Q: The target is a Holliday junction resolvase. What are the starting sequences?

A: Target: MQTKNKTRSQIGRMSRNKGKIGEREVAHMFIDNGFPDAHRSAQCRGNSKDGEADVAGVPGIHIEVKRVEKLNLELAMQQAVRDSELQKDGKPTVIHRKNGGDWLVTMKFEDWMELFKKWADG

Starting minibinder: SLTIYERVSLAMERFARESGSPDEAIARLLAWVERRAAESDEPDEWLEGFDTVVYAYKVRLAAQ

Here is the predicted structure of the unmutated complex.
Amino acid sequence: MQTKNKTRSQIGRMSRNKGKIGEREVAHMFIDNGFPDAHRSAQCRGNSKDGEADVAGVPGIHIEVKRVEKLNLELAMQQAVRDSELQKDGKPTVIHRKNGGDWLVTMKFEDWMELFKKWADG
Amino acid sequence: SLTIYERVSLAMERFARESGSPDEAIARLLAWVERRAAESDEPDEWLEGFDTVVYAYKVRLAAQ
């Protein structure tokens, strides 16, 4: 009977994959909605490089993904603002949900208003 | 230099042009990605790139 280094490897792999599940879901939602280049940023070590968005390939927004039961939204937005300024990759945007909940989008009011005006003008 | 995602994305487009069918293109991409993953210190990122790129390819095909 084999005792398993594979079992410890499987547990470690599962833990890293939990951090990736929300990002994959968001990337797929953007692909479904006409952004075929959307993808998780190329990160192999569990954390993004300093300032890199969680989902890339969506022009105009810097995406941070939080799939958590308790979210400090103000802190998450502060992080998104800092990181978007470093990367110069678009409006800071936190895309977040709880288990069983809808995906929600939070951005600065001024950024949202800019988008809303364009949509309202048709 | 290109990221793993970008390399897989370019390979998908090449196989889509060269293959006689979408199923053949996906199968060729899988074989190509598996070889890269086997030789990489980031094999999960190659497989993740494959998954994402094929997902987008299938969405594009369904929209035609």

All structures and binding outcomes here are computed predictions, not measurements.

Q: The first round pairs E48Y with Y55L in the binder's third helix. What happens?

A: The pair is predicted to be damaging. Binder Glu48 originally forms a salt bridge with target Arg24 and rests against Arg40, while binder Tyr55 lies against target His28, Ile31 and Asp32, hydrogen bonding to the aspartate. The variant has no reliable pose. Losing a charge or a hydrogen bond could matter, but the effects cannot be separated.

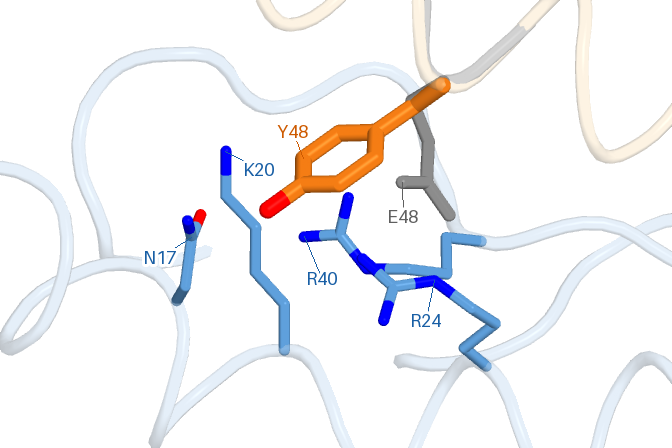
E48Y overlaid on the earlier pose near target Lys20, Arg24 and Arg40, with the old side chain gray, the new one orange and target residues blue. The close-ups each come from a single predicted structure, whose polar contacts are dashed; the discussion ignores those that don't recur across predictions.

Q: What about Y55R alone?

A: Predicted binding is weaker than for the starting design. Arginine keeps the tyrosine's packing partners, forms a salt bridge with target Asp32 and hydrogen bonds to His28. However, the binder shifts, and among other changes its Tyr5 loses a hydrogen bond to the backbone of target Asp37. That rearrangement may outweigh the attractive local chemistry.

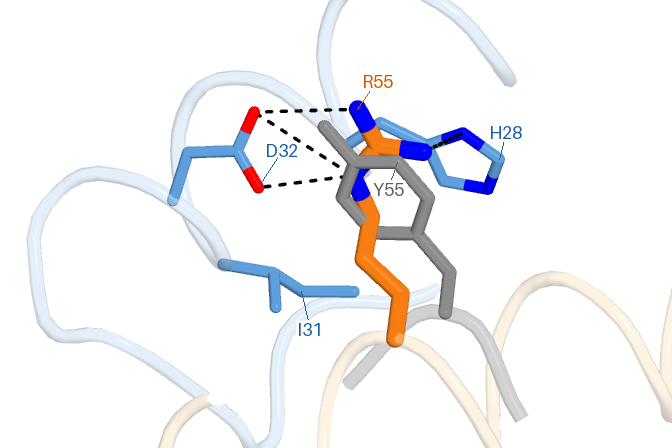
Y55R beside target His28, Ile31 and Asp32.

Q: How does V59I, farther along that helix, fare?

A: It is predicted to be damaging. Binder Val59 sits against target Ile31, and with isoleucine no dependable pose emerges. Both side chains are hydrophobic and branched, so the spot may simply lack room for another carbon.

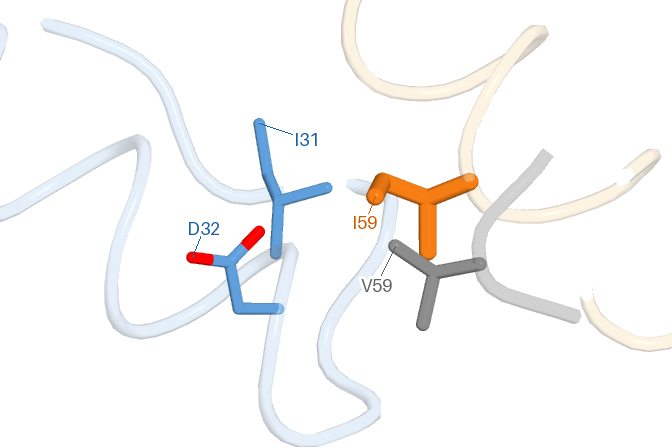
V59I near target Ile31 and Asp32.

Q: And G49F, also in the third helix?

A: Predicted binding is stronger, and this becomes the running best. Binder Gly49 has no steady target contact, whereas phenylalanine packs against target Arg40, although binder Thr3 leaves target Ala42. An aromatic ring suits arginine's long chain and flat charged end, and replacing glycine may also steady the helix.

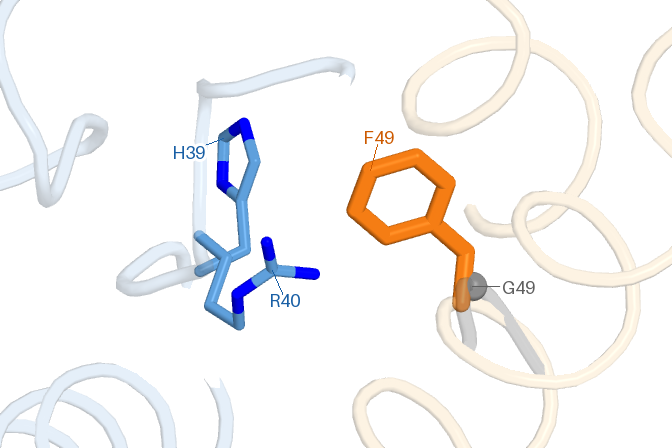
G49F by target His39 and Arg40, with the old binder overlaid on the new pose.

Q: With Phe49 carried forward, what does L47I do?

A: This substitution is predicted to be tolerated, leaving the running best unchanged. The pose moves, but neither side chain at this third-helix position touches the target consistently, which may explain the similar result.

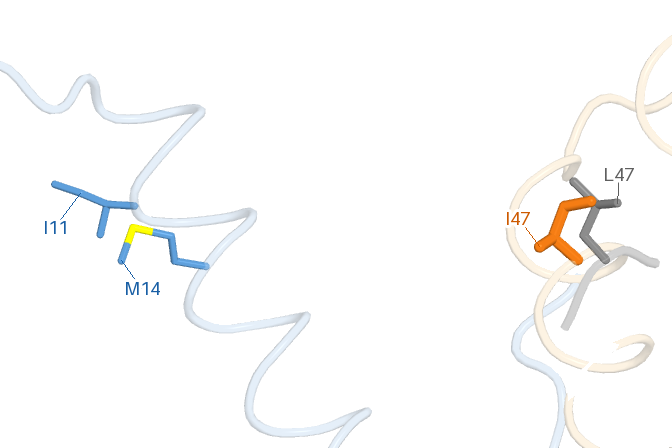
L47I with target Ile11 and Met14.

Q: What comes of E42G, in the loop before the third helix?

A: Predicted binding is far weaker. Binder Glu42 only grazes target Arg45, yet the glycine variant has no reliable pose. So faint a contact does not explain the drop; added loop flexibility is one possibility.

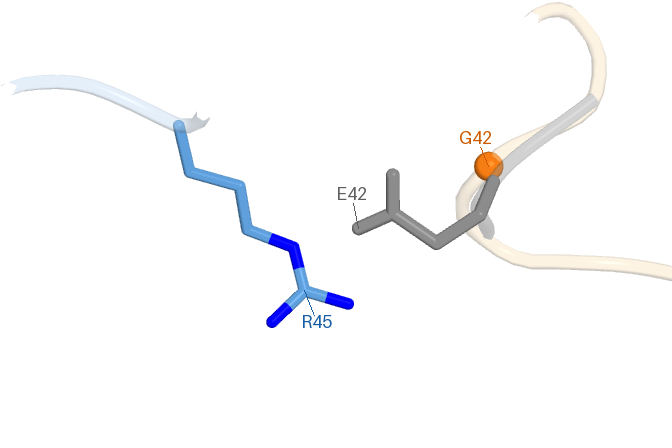
E42G overlaid on the earlier pose near target Arg45.

Q: Suppose Y5T in the first helix comes with I26E in the second?

A: Together they are predicted to be severely damaging. Binder Tyr5 hydrogen bonds to the backbone of target Asp37 and leans on His39, while binder Ile26 makes no lasting target contact. The variant cannot be placed with confidence. Threonine may be too short to reach that target loop, or glutamate may disturb the binder's fold.

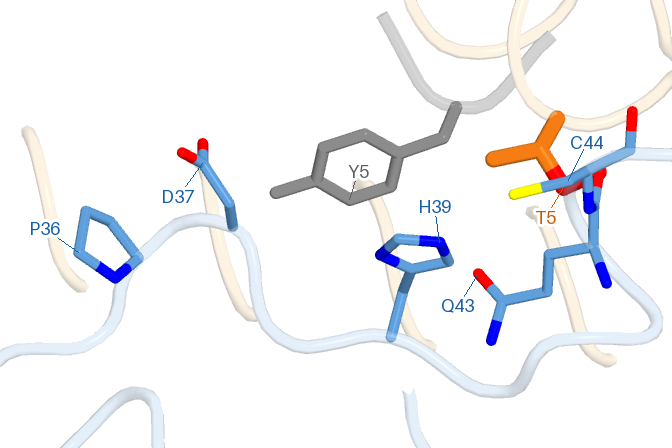
Y5T near target Pro36, Asp37 and His39.

Q: How does A56M, in the third helix, turn out?

A: It leaves predicted binding much weaker. Binder Ala56 nestles against target Ile31, and methionine yields no trustworthy pose. The helix probably approaches the target too closely here for a long side chain.

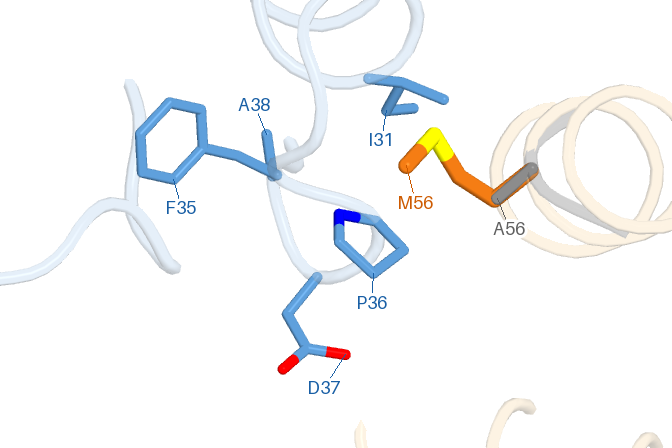
A56M overlaid on the earlier pose near target Ile31, Pro36 and Ala38.

Q: What about I4D, in the first helix?

A: Predicted binding is essentially unchanged, and the substitution is not kept. Binder Ile4 has no steady partner, while aspartate touches target Cys44 and forms a salt bridge with Arg45. The pose shifts, bringing binder Glu45 and Trp46 against target Cys44 too. Extra contacts along this loop apparently bring no net benefit.

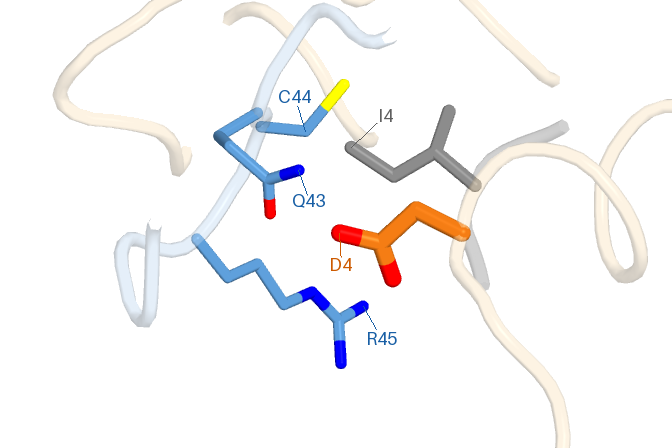
I4D beside target Gln43, Cys44 and Arg45.

Q: What happens when E45Q and E48V change the third helix together?

A: The combination is predicted to be very damaging. In the running best, binder Glu45 only brushes target Lys20, Arg40 and nearby loop residues, while binder Glu48 forms a salt bridge with target Arg24. Without these acids, no convincing pose appears. This basic patch seems to favor negative charge, though neither substitution can be blamed individually.

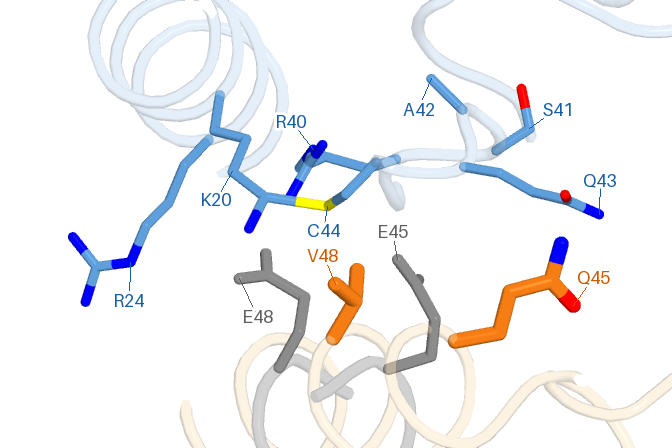
E45Q and E48V near target Lys20, Arg24 and Arg40.

Q: How does Y55R fare now that the binder carries Phe49?

A: It is predicted to be highly advantageous and joins the running best. Like tyrosine, arginine packs against target His28 and Ile31, but it meets Asp32 with a salt bridge in place of a hydrogen bond. Binder Thr52 gains packing and a hydrogen bond with target His28, and binder Ala56 reaches target Pro36.

Only Phe49 distinguishes this variant from the earlier Y55R, so it may hold the helix where arginine can help. The same substitution can have opposite effects in different backgrounds.

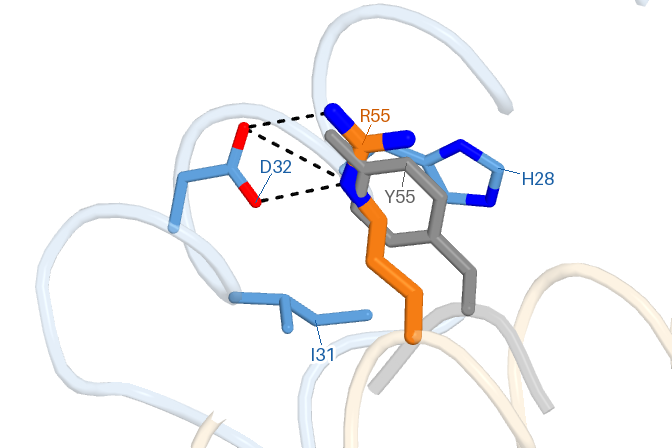
Y55R with target His28, Ile31 and Asp32.

Q: On that design, what do E48D and A56G do in the same helix?

A: Predicted binding is stronger, and both enter the running best. Binder Glu48 at this stage touches target Arg24 and forms a salt bridge with Arg40, whereas aspartate bridges to both. Binder Ala56 packs against target Ile31 and Pro36, which glycine only skims. The shorter acid may fit the arginines better, or glycine may ease a tight approach; the round does not separate them.

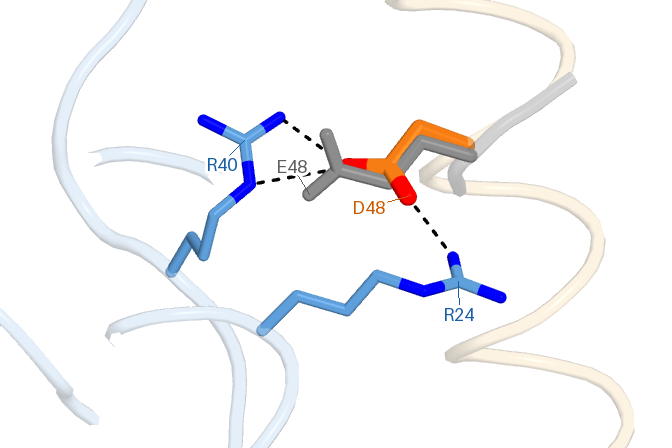
E48D with target Arg24 and Arg40.

Q: And T52E with R60Q, again in the third helix?

A: Predicted binding becomes far weaker. Binder Thr52 hydrogen bonds to target His28 and packs against it and His39. Binder Arg60 rests on target Pro36 and forms a salt bridge with Asp37. The variant has no dependable pose. Glutamate may crowd the histidines, and glutamine cannot supply the positive charge, so either could be responsible.

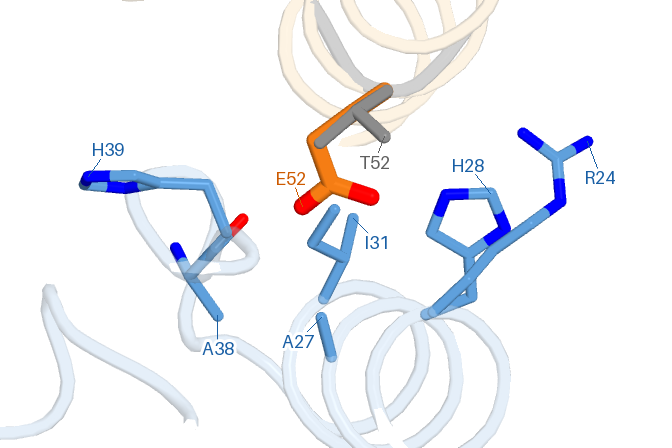
T52E overlaid on the earlier pose near target His28, Ile31 and His39.

Q: What follows from D51N, in that helix?

A: It is predicted to be tolerated, with no real change, and is not carried forward. Binder Asp51 forms a salt bridge with target Arg24, while asparagine has no steady contact. The bridge seems dispensable, perhaps because binder Asp48 also pairs with that arginine.

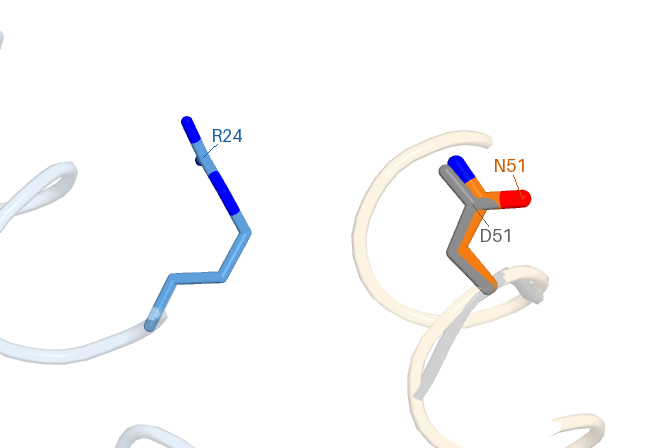
D51N near target Arg24.

Q: And D51G at the same position?

A: Predicted binding stays about level, so the running best keeps Asp51. Glycine also gives up the salt bridge to target Arg24 and makes no replacement contact, suggesting that this side chain contributes little.

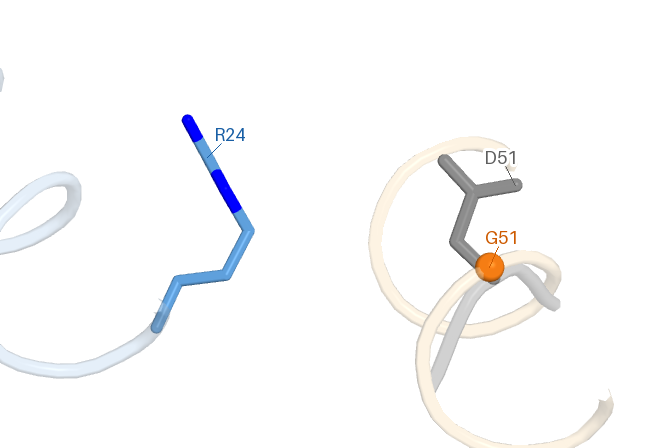
D51G near target Arg24.

Q: Back in the binder's loop, how does E42F do?

A: This one is predicted to be damaging. Binder Glu42 now just brushes target Cys44, and phenylalanine finds no steady partner. Again the contacts offer little explanation. Since glycine and phenylalanine both fare worse, glutamate may support the loop's shape or the binder's negative charge near basic target residues.

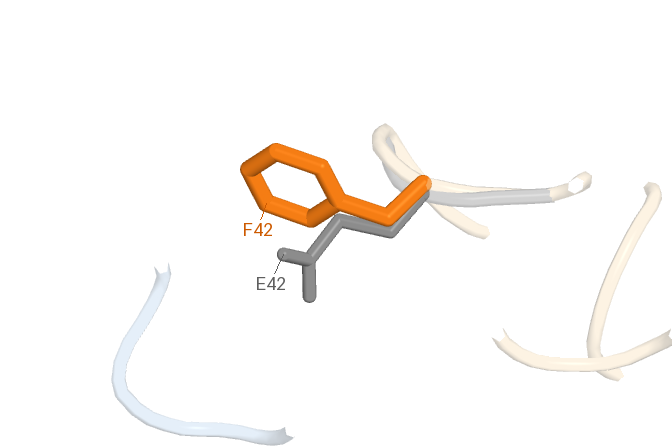
E42F, with the old binder overlaid on the new pose and no target residue close enough to draw.

Q: What about R55T, in the third helix?

A: Predicted binding is weaker, so arginine stays. Threonine still touches target Ile31 but loses the packing against His28 and the salt bridge with Asp32. It seems too short to span these residues, and it carries no charge.

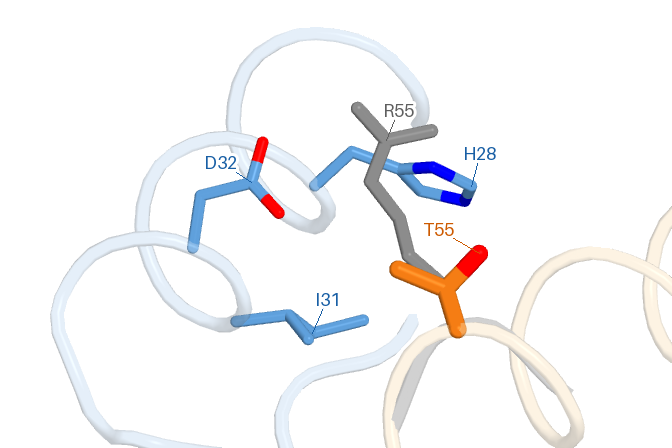
R55T beside target His28, Ile31 and Asp32.

Q: Which design is best overall?

A: The one carrying E48D, G49F, Y55R and A56G. Its predicted binding is far stronger than the starting design's, and its interface is modelled with confidence.

Final binder: SLTIYERVSLAMERFARESGSPDEAIARLLAWVERRAAESDEPDEWLDFFDTVVRGYKVRLAAQ

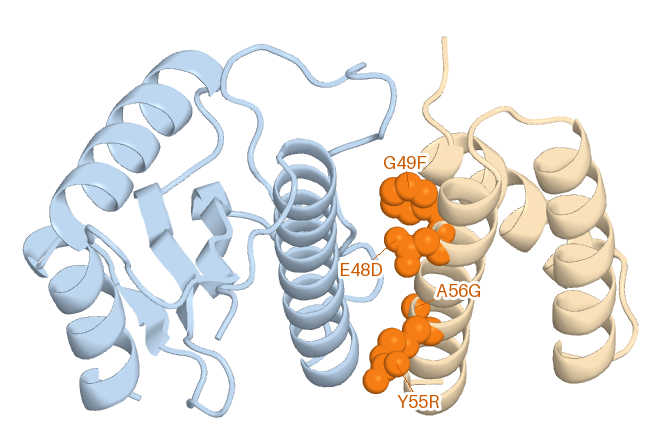
The final complex, with the target pale blue, the binder pale orange and side chains that differ from the start as orange spheres.

Q: What does this target want from a binder?

A: The predictions favor a helix with matching charges at each end of its binding face. At one end, binder Glu45 pairs with target Lys20 and Arg40, binder Asp48 pairs with target Arg24 and Arg40, and the aromatic binder Phe49 packs against target Arg40. At the other, binder Arg55 reaches target Asp32, a benefit seen only with Phe49 present, and binder Arg60 meets target Asp37.

Elsewhere on that face, compact side chains are favored: binder Thr52 against target His28 and His39, and glycine or alanine at binder position 56 and valine at 59 beside target Ile31. From the first helix, binder Tyr5 reaches target Asp37 and His39. The evidence for Tyr5, Glu45, Asp48, Thr52, Gly56 and Arg60 rests on contacts and paired substitutions, so their individual importance is less certain.

The predictions argue against extra bulk at binder positions 56 and 59, a short neutral residue at 55, removing the acids at 45 and 48 together, and glycine or phenylalanine in place of Glu42. Binder positions 4, 47 and 51 accept the substitutions tried, with no predicted gain.